Biochemist: The target is a toxin from Bacteroidota, possibly just one domain of it: MPKYDFLISIKAKEDLQRIWEYTFENWSENQADDYYLSIVNKIEQICDHPFSGIDCDFIRAGYRKAWIKSHVIFYRLASNHTIEIIRILHQKQDVNPDLFL

The starting binder is a nanobody: QVQLVESGGGLVQPGGSLRLSCVASGFTVSDYDMNWFRQAPGKEREFVAGVLGLIDKTYYADSVKGRFTVSRDDAKNTVYLQMNSLKPEDTGVYYCKRERPLRPDGLWGQGTQVTVSS

This is the structural model for those sequences.
């Protein structure tokens, strides 16, 4: 099966930017870079196994989630062997459908 | 059709400035890492500067830090390289490259010539 490509939503880019900045401010640039790369690596793993995430139909039909360190990547399968990264939220954040509007 | 087109090169005296543009079509530049490379005559291509696609972080080769600035204009789907305080050793063909972390399938532009000479 060909490897999926990915697209990342504007909100997910903002999420990722905030994660990098927070890690940089509280630890170091090296740790922020490492955490960023671990999230990117997890996105690539999802591209290899698009159905490996857990169904989040309670949010919206077709949404899935996967964990990386202290965060949860929310994504969906789009057409043309592509996944869309919707949000990257802290694992302690309460999740409700309004976060995905 | 996916492509990258560089422009803005030319002949400039030492100490001068140039702004290179890399216009992308067929994809969104902010979804990818966008990197500038250069190749001097008789040498291998070398990394110059780049911007990550997923977050706003730029990287520079030591030889250009403080003199070059990479930026991205998402509305024009364009990446820029502002080159200041140019030196003769900056002479070469400058290429824009689209990349993804952890994937080997980069896309090159055709290049634009930069010549720094008295």
């Amino acid at each position: 099966m060909p490897k999926y490509d990915f697209l990342i939503s504007i909100k997910a880019k903002e999420d990722l930017q905030r994660i990098w900045e927070y890690t940089f401010e509280n630890w170091s640039e090296n740790q922020a870079d490492d955490y960023y790369l671990s999230i990117v690596n997890k996105i690539e793993q999802i591209c290899d196994h698009p159905f490996s995430g857990i169904d989040c139909d309670f949010i919206r039909a077709g949404y899935r989630k996967a964990w990386i360190k202290s965060h949860v990547i929310f994504y969906r399968l789009a057409s043309n062997h592509t996944i869309e990264i919707i949000r990257i939220l802290h694992q302690k954040q309460d999740v409700n459908p309004d976060l995905f509007l | 059709q996916v492509q990258l087109v560089e422009s803005g090169g030319g002949l400039v005296q030492p100490g001068g400035s140039l702004r290179l543009s890399c216009v992308a079509s067929g994809f969104t530049v902010s979804d990818y890492d966008m990197n500038w490379f250069r190749q001097a005559p008789g040498k291998e291509r070398e990394f110059v500067a780049g911007v990550l696609g997923l977050i706003d972080k730029t990287y520079y080769a030591d030889s250009v830090k403080g003199r070059f600035t990479v930026s991205r204009d998402d509305a024009k789907n364009t990446v820029y390289l502002q080159m200041n305080s140019l030196k003769p050793e900056d002479t070469g063909v400058y290429y824009c490259k689209r990349e993804r972390p952890l994937r080997p399938d980069g896309l090159w532009g055709q290049g634009t010539q930069v010549t720094v000479s008295s």

How does it sit?

Structural biologist: All structures and effects on binding here come from prediction, not from laboratory tests. Numbering runs sequentially along each chain, with no antibody scheme.

In CDR2, binder L52, L54 and I55 cover a largely hydrophobic patch formed by target F6, I8, L16, W20 and Y36, while binder K57 pairs with target E29 and D33. In CDR3, P101 and L102 lie along the target helix carrying V40, N41 and E44, and R100 and R103 both reach target D5. CDR1 touches target K13. This design is our first reference, and any variant that improves on the reference takes its place.

Biochemist: Is the G53→Y variant expected to keep, gain or lose binding?

Structural biologist: It is expected to gain, and becomes the reference. The CDR2 glycine only grazes target K13, whereas tyrosine rests against target F6. Binder S30 and D31 lose their bonds to K13, and binder R100 leaves F6, but the new aromatic contact apparently outweighs that.

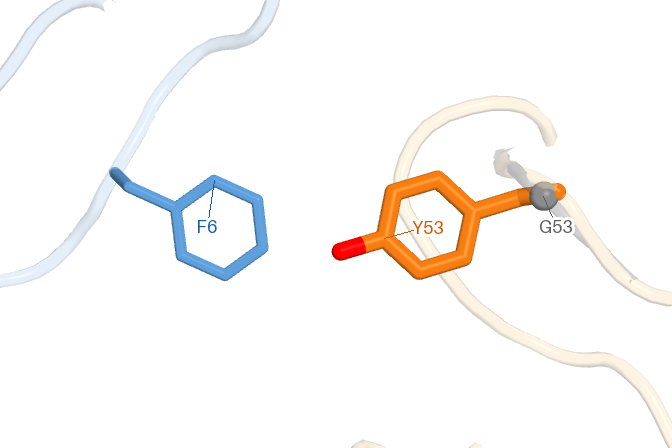
G53→Y beside target F6, with the old side chain gray, the new one orange and target residues blue. Here and below, any dashes link polar atoms that lie close in one sampled model; the text follows the consensus of the predictions, so the two can differ.

Biochemist: If I introduce L54→K + I55→W, does binding go down?

Structural biologist: Yes, it is predicted to drop sharply, with no reliable placement of the binder. L54 contacts target I8, Y36 and V40, and I55 contacts target L16, Q17, W20 and Y36. A charge or a bulky ring could each disrupt that patch.

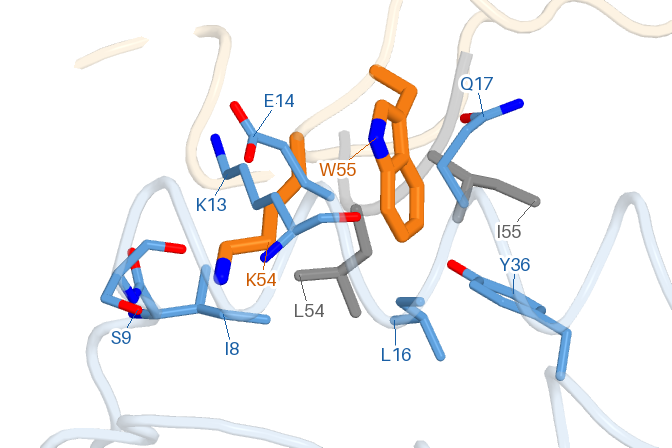
L54→K + I55→W, overlaid on the reference pose, near target I8, L16, Q17 and Y36.

Biochemist: True or false: with S30→A + L54→E, the binder falls short of the reference.

Structural biologist: True, predicted binding is far poorer and the pose is uncertain. S30 in CDR1 only brushes target K13, so I suspect the glutamate, which would be costly to bury in L54's hydrophobic site. The pair doesn't prove it, though.

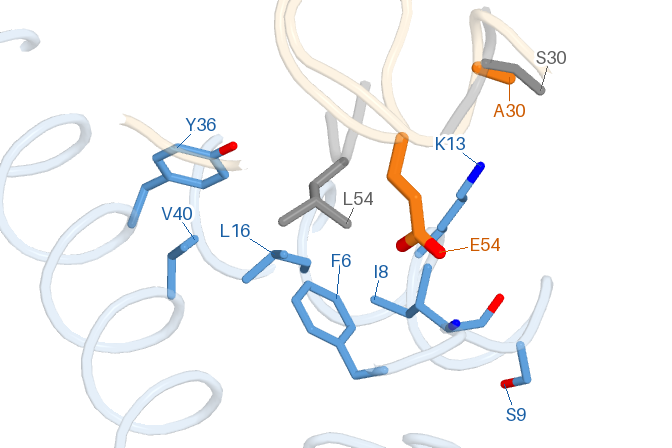
S30→A + L54→E, overlaid on the reference pose, near target I8, K13, Y36 and V40.

Biochemist: Is P101→V a neutral change?

Structural biologist: No, it is predicted to be very detrimental, leaving no dependable pose. Proline touches target V40, and valine is hydrophobic too, so contacts alone don't explain this. Perhaps this version of CDR3 relies on proline's constrained backbone.

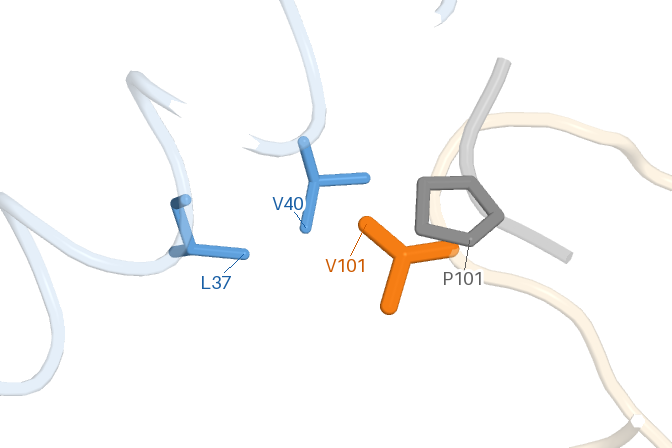
P101→V beside target L37 and V40.

Biochemist: Could I55→L boost binding?

Structural biologist: No, it is predicted to reduce binding greatly, and the binder finds no convincing position. Leucine has the same size but branches one carbon farther out. That suggests the site among target L16, Q17, W20 and Y36 selects for shape as well as hydrophobicity.

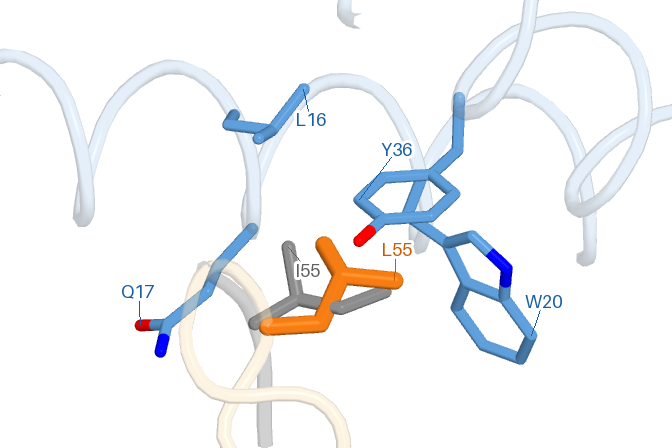
I55→L among target L16, Q17, W20 and Y36.

Biochemist: Does G106→N strengthen or weaken the complex?

Structural biologist: It weakens the modelled complex. Neither residue at this CDR3 position makes lasting contact with the target, yet binder K57 loses its salt bridge to target D33. Any effect is presumably indirect, perhaps through loop shape.

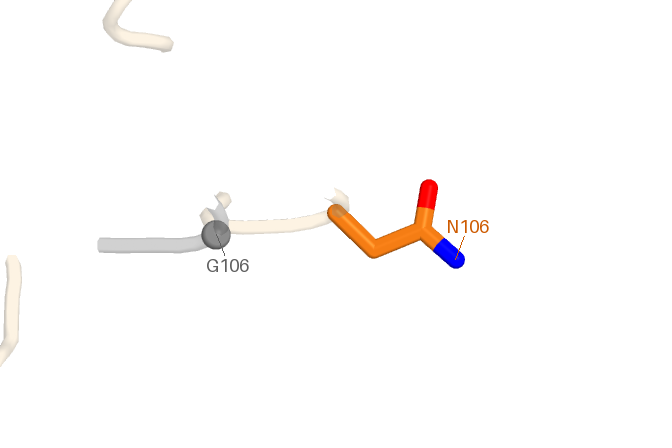
G106→N, with no target residue close enough to draw.

Biochemist: Should Y59→H + L102→G keep, gain or lose binding?

Structural biologist: It is predicted to gain, and both replacements enter the reference. In CDR2, histidine keeps tyrosine's hydrogen bond to target D33 and also nestles against D33 and E29. In CDR3, leucine's contact with target N41 gives way to a hydrogen bond from glycine's backbone.

The pose shifts. The binder's own D33 and its backbone at 53 and 54 gain hydrogen bonds to target Y36, while binder K57 loses both salt bridges and binder D56 its bond to target Q17. This variant cannot divide the credit between the replacements.

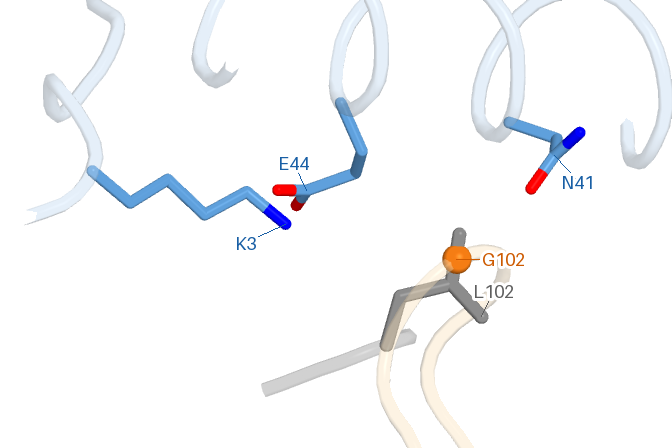
L102→G near target K3, N41 and E44.

Biochemist: If I now introduce P101→G, does binding go down?

Structural biologist: Yes, it is expected to drop. Proline now lies against target L37, V40 and N41, whereas glycine only skims that helix. Binder I55 also loses a backbone hydrogen bond to target Q17. Position 101 seems to need some hydrophobic bulk.

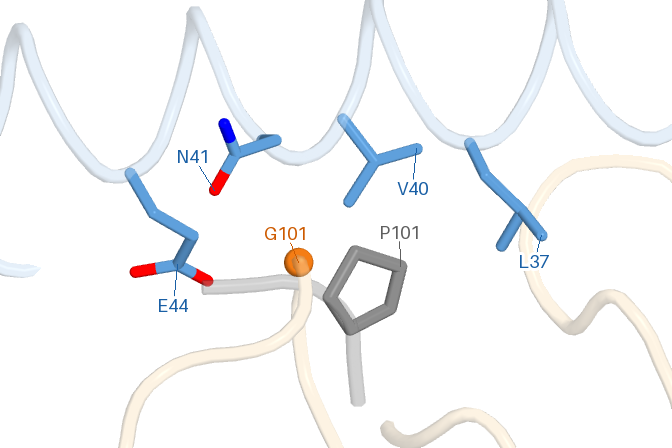
P101→G near target L37, V40, N41 and E44.

Biochemist: True or false: L52→H + R103→N binds less well than the reference.

Structural biologist: True, much less well in the prediction. Histidine trades leucine's contacts with target W20 and Y36 for D33, Y36 and L37, including a hydrogen bond to that aspartate, while binder H59 loses its own bond there. Asparagine gives up arginine's salt bridge to target E44 and hardly reaches target K3. Either replacement could be responsible.

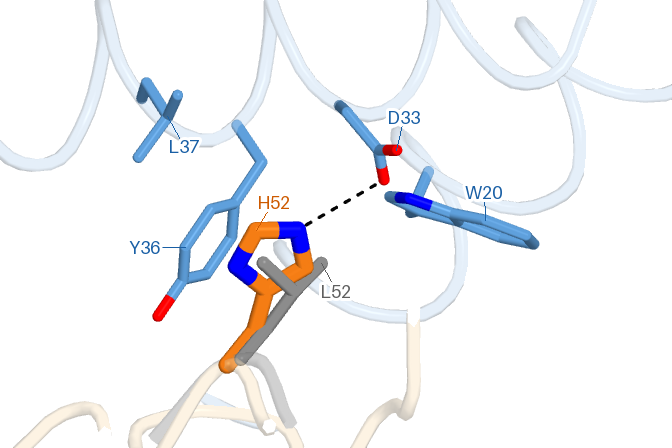
L52→H near target W20, D33, Y36 and L37.

Biochemist: Is P101→V neutral on the present reference?

Structural biologist: No, here it is predicted to be beneficial, and it is carried forward. Valine keeps contact with target V40 and N41 but not L37, and hydrogen bonds to target Y36 and Q17 disappear, so contacts don't explain the gain. The same replacement did badly before Y59→H + L102→G. The shifted pose or the flexible neighboring glycine may now accommodate it.

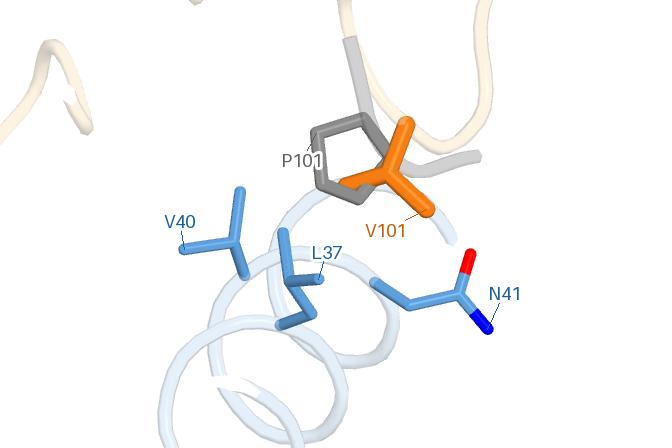
P101→V beside target L37, V40 and N41.

Biochemist: Could G102→S improve binding?

Structural biologist: No, it is expected to reduce binding a great deal. Glycine makes only glancing contact with target K3, N41 and E44, while serine hydrogen-bonds to N41 and leans on E44. Since those additions don't help, the loop may need a backbone conformation that glycine adopts more easily.

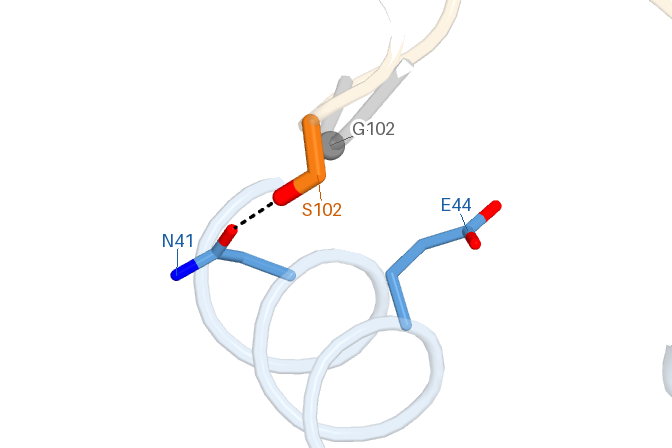
G102→S beside target N41 and E44.

Biochemist: Does L52→I + G102→D strengthen or weaken the complex?

Structural biologist: It is predicted to weaken it severely, with no trustworthy pose. Isoleucine changes the shape that meets target Y36, and aspartate removes the glycine while bringing negative charge near target E44. The serine result points toward position 102, but neither replacement is isolated.

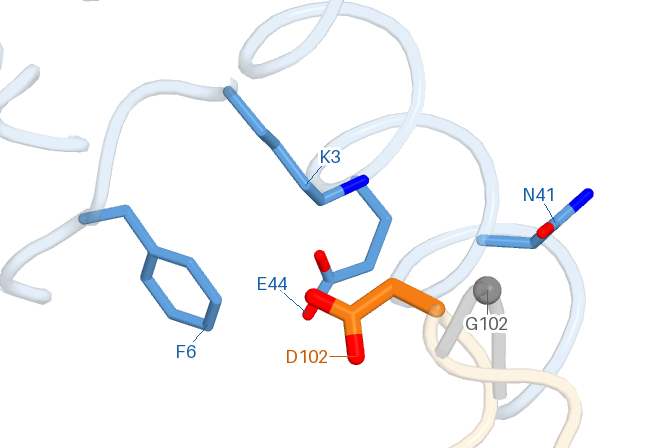
G102→D, overlaid on the reference pose, near target K3, F6, N41 and E44.

Biochemist: Would L52→Q + L54→F keep, gain or lose binding?

Structural biologist: It is expected to lose heavily, and its placement is unresolved. L52 rests on target Y36, and L54 now fits among target F6, L16, Y36 and V40. Glutamine adds polarity and phenylalanine adds bulk, and either might spoil that fit.

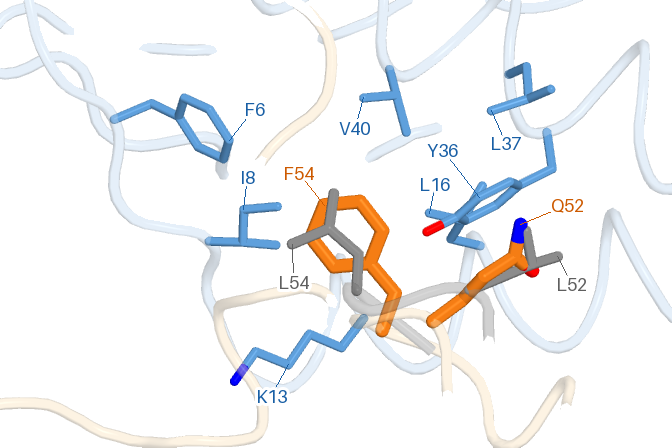
L52→Q + L54→F near target F6, L16, Y36 and V40.

Biochemist: If I revert with H59→Y, does binding go down?

Structural biologist: Yes, computed binding drops. Histidine sits against target D33 and hydrogen-bonds to it, while tyrosine now scarcely reaches it. New hydrogen bonds from CDR3 to target K3 and Y4 don't compensate. Histidine therefore contributes in its own right here, perhaps because its smaller ring suits the shifted pose.

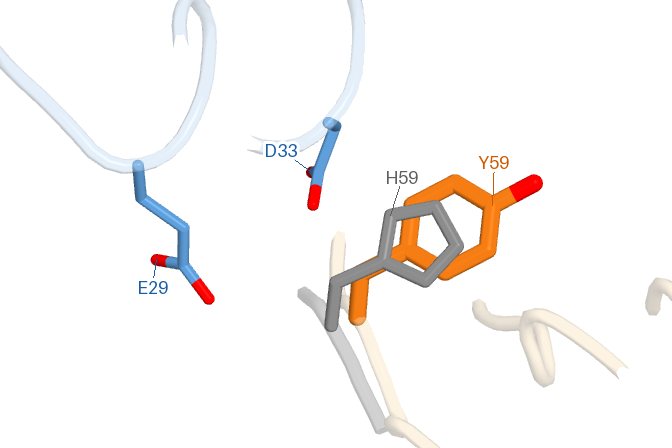
H59→Y near target E29 and D33.

Biochemist: True or false: R103→L binds less well than the reference.

Structural biologist: True, by a wide predicted margin. Arginine contacts target K3 and forms a salt bridge with target E44, whereas leucine holds on to nothing. A long, positive side chain seems worthwhile here despite the like charge on K3. This may also explain part of the loss with L52→H + R103→N.

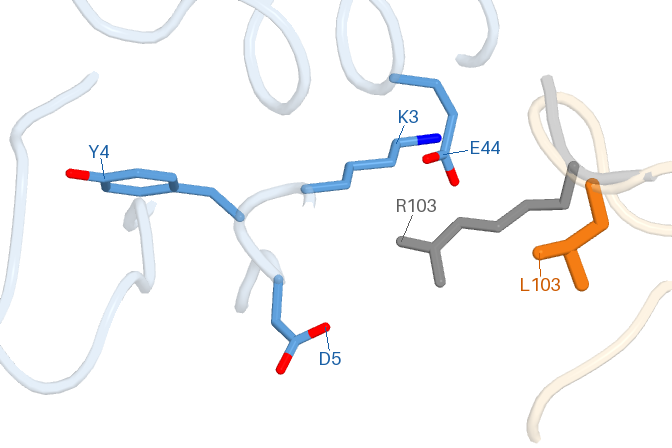
R103→L near target K3, Y4, D5 and E44.

Biochemist: Is L54→F neutral on its own?

Structural biologist: No, it is predicted to be highly detrimental, with no settled pose. The space among target F6, L16, Y36 and V40 may be too tight for a rigid ring. This replacement would suffice to account for the L52→Q + L54→F result, so glutamine's effect stays unknown.

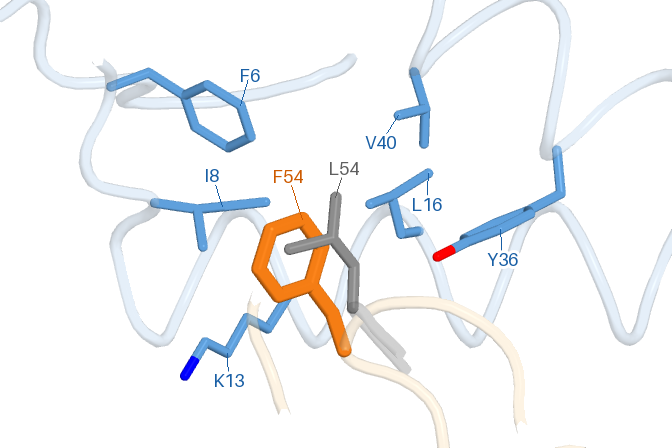
L54→F among target F6, I8, L16, Y36 and V40.

Biochemist: Could L54→N + K57→F boost binding?

Structural biologist: No, it is predicted to cut binding drastically, and the binder cannot be placed with confidence. Asparagine puts a polar amide in leucine's hydrophobic site, and phenylalanine replaces a lysine lying along target W20. Position 54 is again suspect, although K57→F isn't assessed separately.

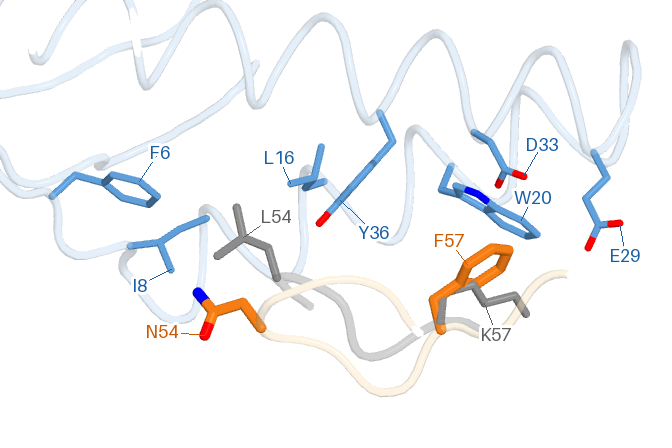
L54→N + K57→F, overlaid on the reference pose, near target F6, L16, W20 and Y36.

Biochemist: Does V101→I strengthen or weaken the complex?

Structural biologist: Neither, as predicted binding stays about level, so valine remains. Isoleucine keeps the contacts with target V40 and N41 and adds L37, and the binder's backbone gains hydrogen bonds to target Q17 and K3. The site seems to tolerate the extra carbon without rewarding it.

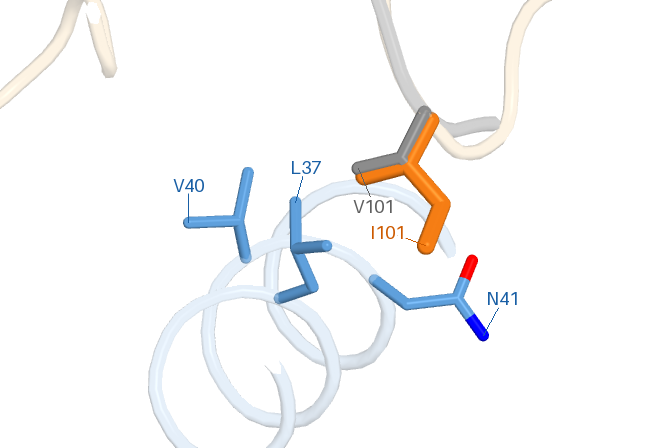
V101→I beside target L37, V40 and N41.

Biochemist: Which design is best overall?

Structural biologist: The one with G53→Y + Y59→H + P101→V + L102→G, which has a confidently modelled interface and is predicted to bind far better than the start: QVQLVESGGGLVQPGGSLRLSCVASGFTVSDYDMNWFRQAPGKEREFVAGVLYLIDKTHYADSVKGRFTVSRDDAKNTVYLQMNSLKPEDTGVYYCKRERVGRPDGLWGQGTQVTVSS

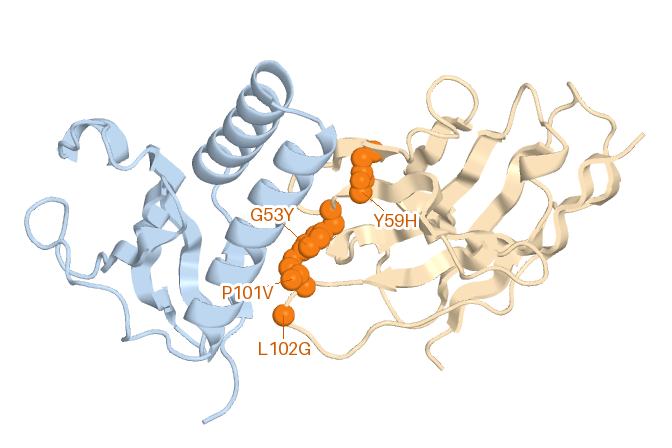
The final complex, with the target pale blue, the binder pale orange and side chains that differ from the start as orange spheres.

Biochemist: What does this target want from a binder?

Structural biologist: The predictions favor a closely fitted hydrophobic CDR2: L54 among target F6, L16, Y36 and V40, I55 against target L16, Q17, W20 and Y36, and tyrosine over glycine at 53. Binder L52 on target Y36 and K57 on target W20 complete that surface, though neither is replaced alone.

Around it, they favor binder H59 bonding to target D33 and positive side chains facing acidic ones: R100 and R103 at target E44, and framework K65 at target E29. Of those three, only R103 is probed. CDR3 does best with valine or isoleucine at 101 against target V40 and N41, a preference seen only once H59 and G102 are present.

They argue against bulk, and probably charge or polarity, at binder position 54, against even a change of branching at 55, and against giving up R103 or the glycines at 102 and 106. Extra contacts alone don't ensure better predicted binding, and a replacement's value can reverse as the rest of the binder changes.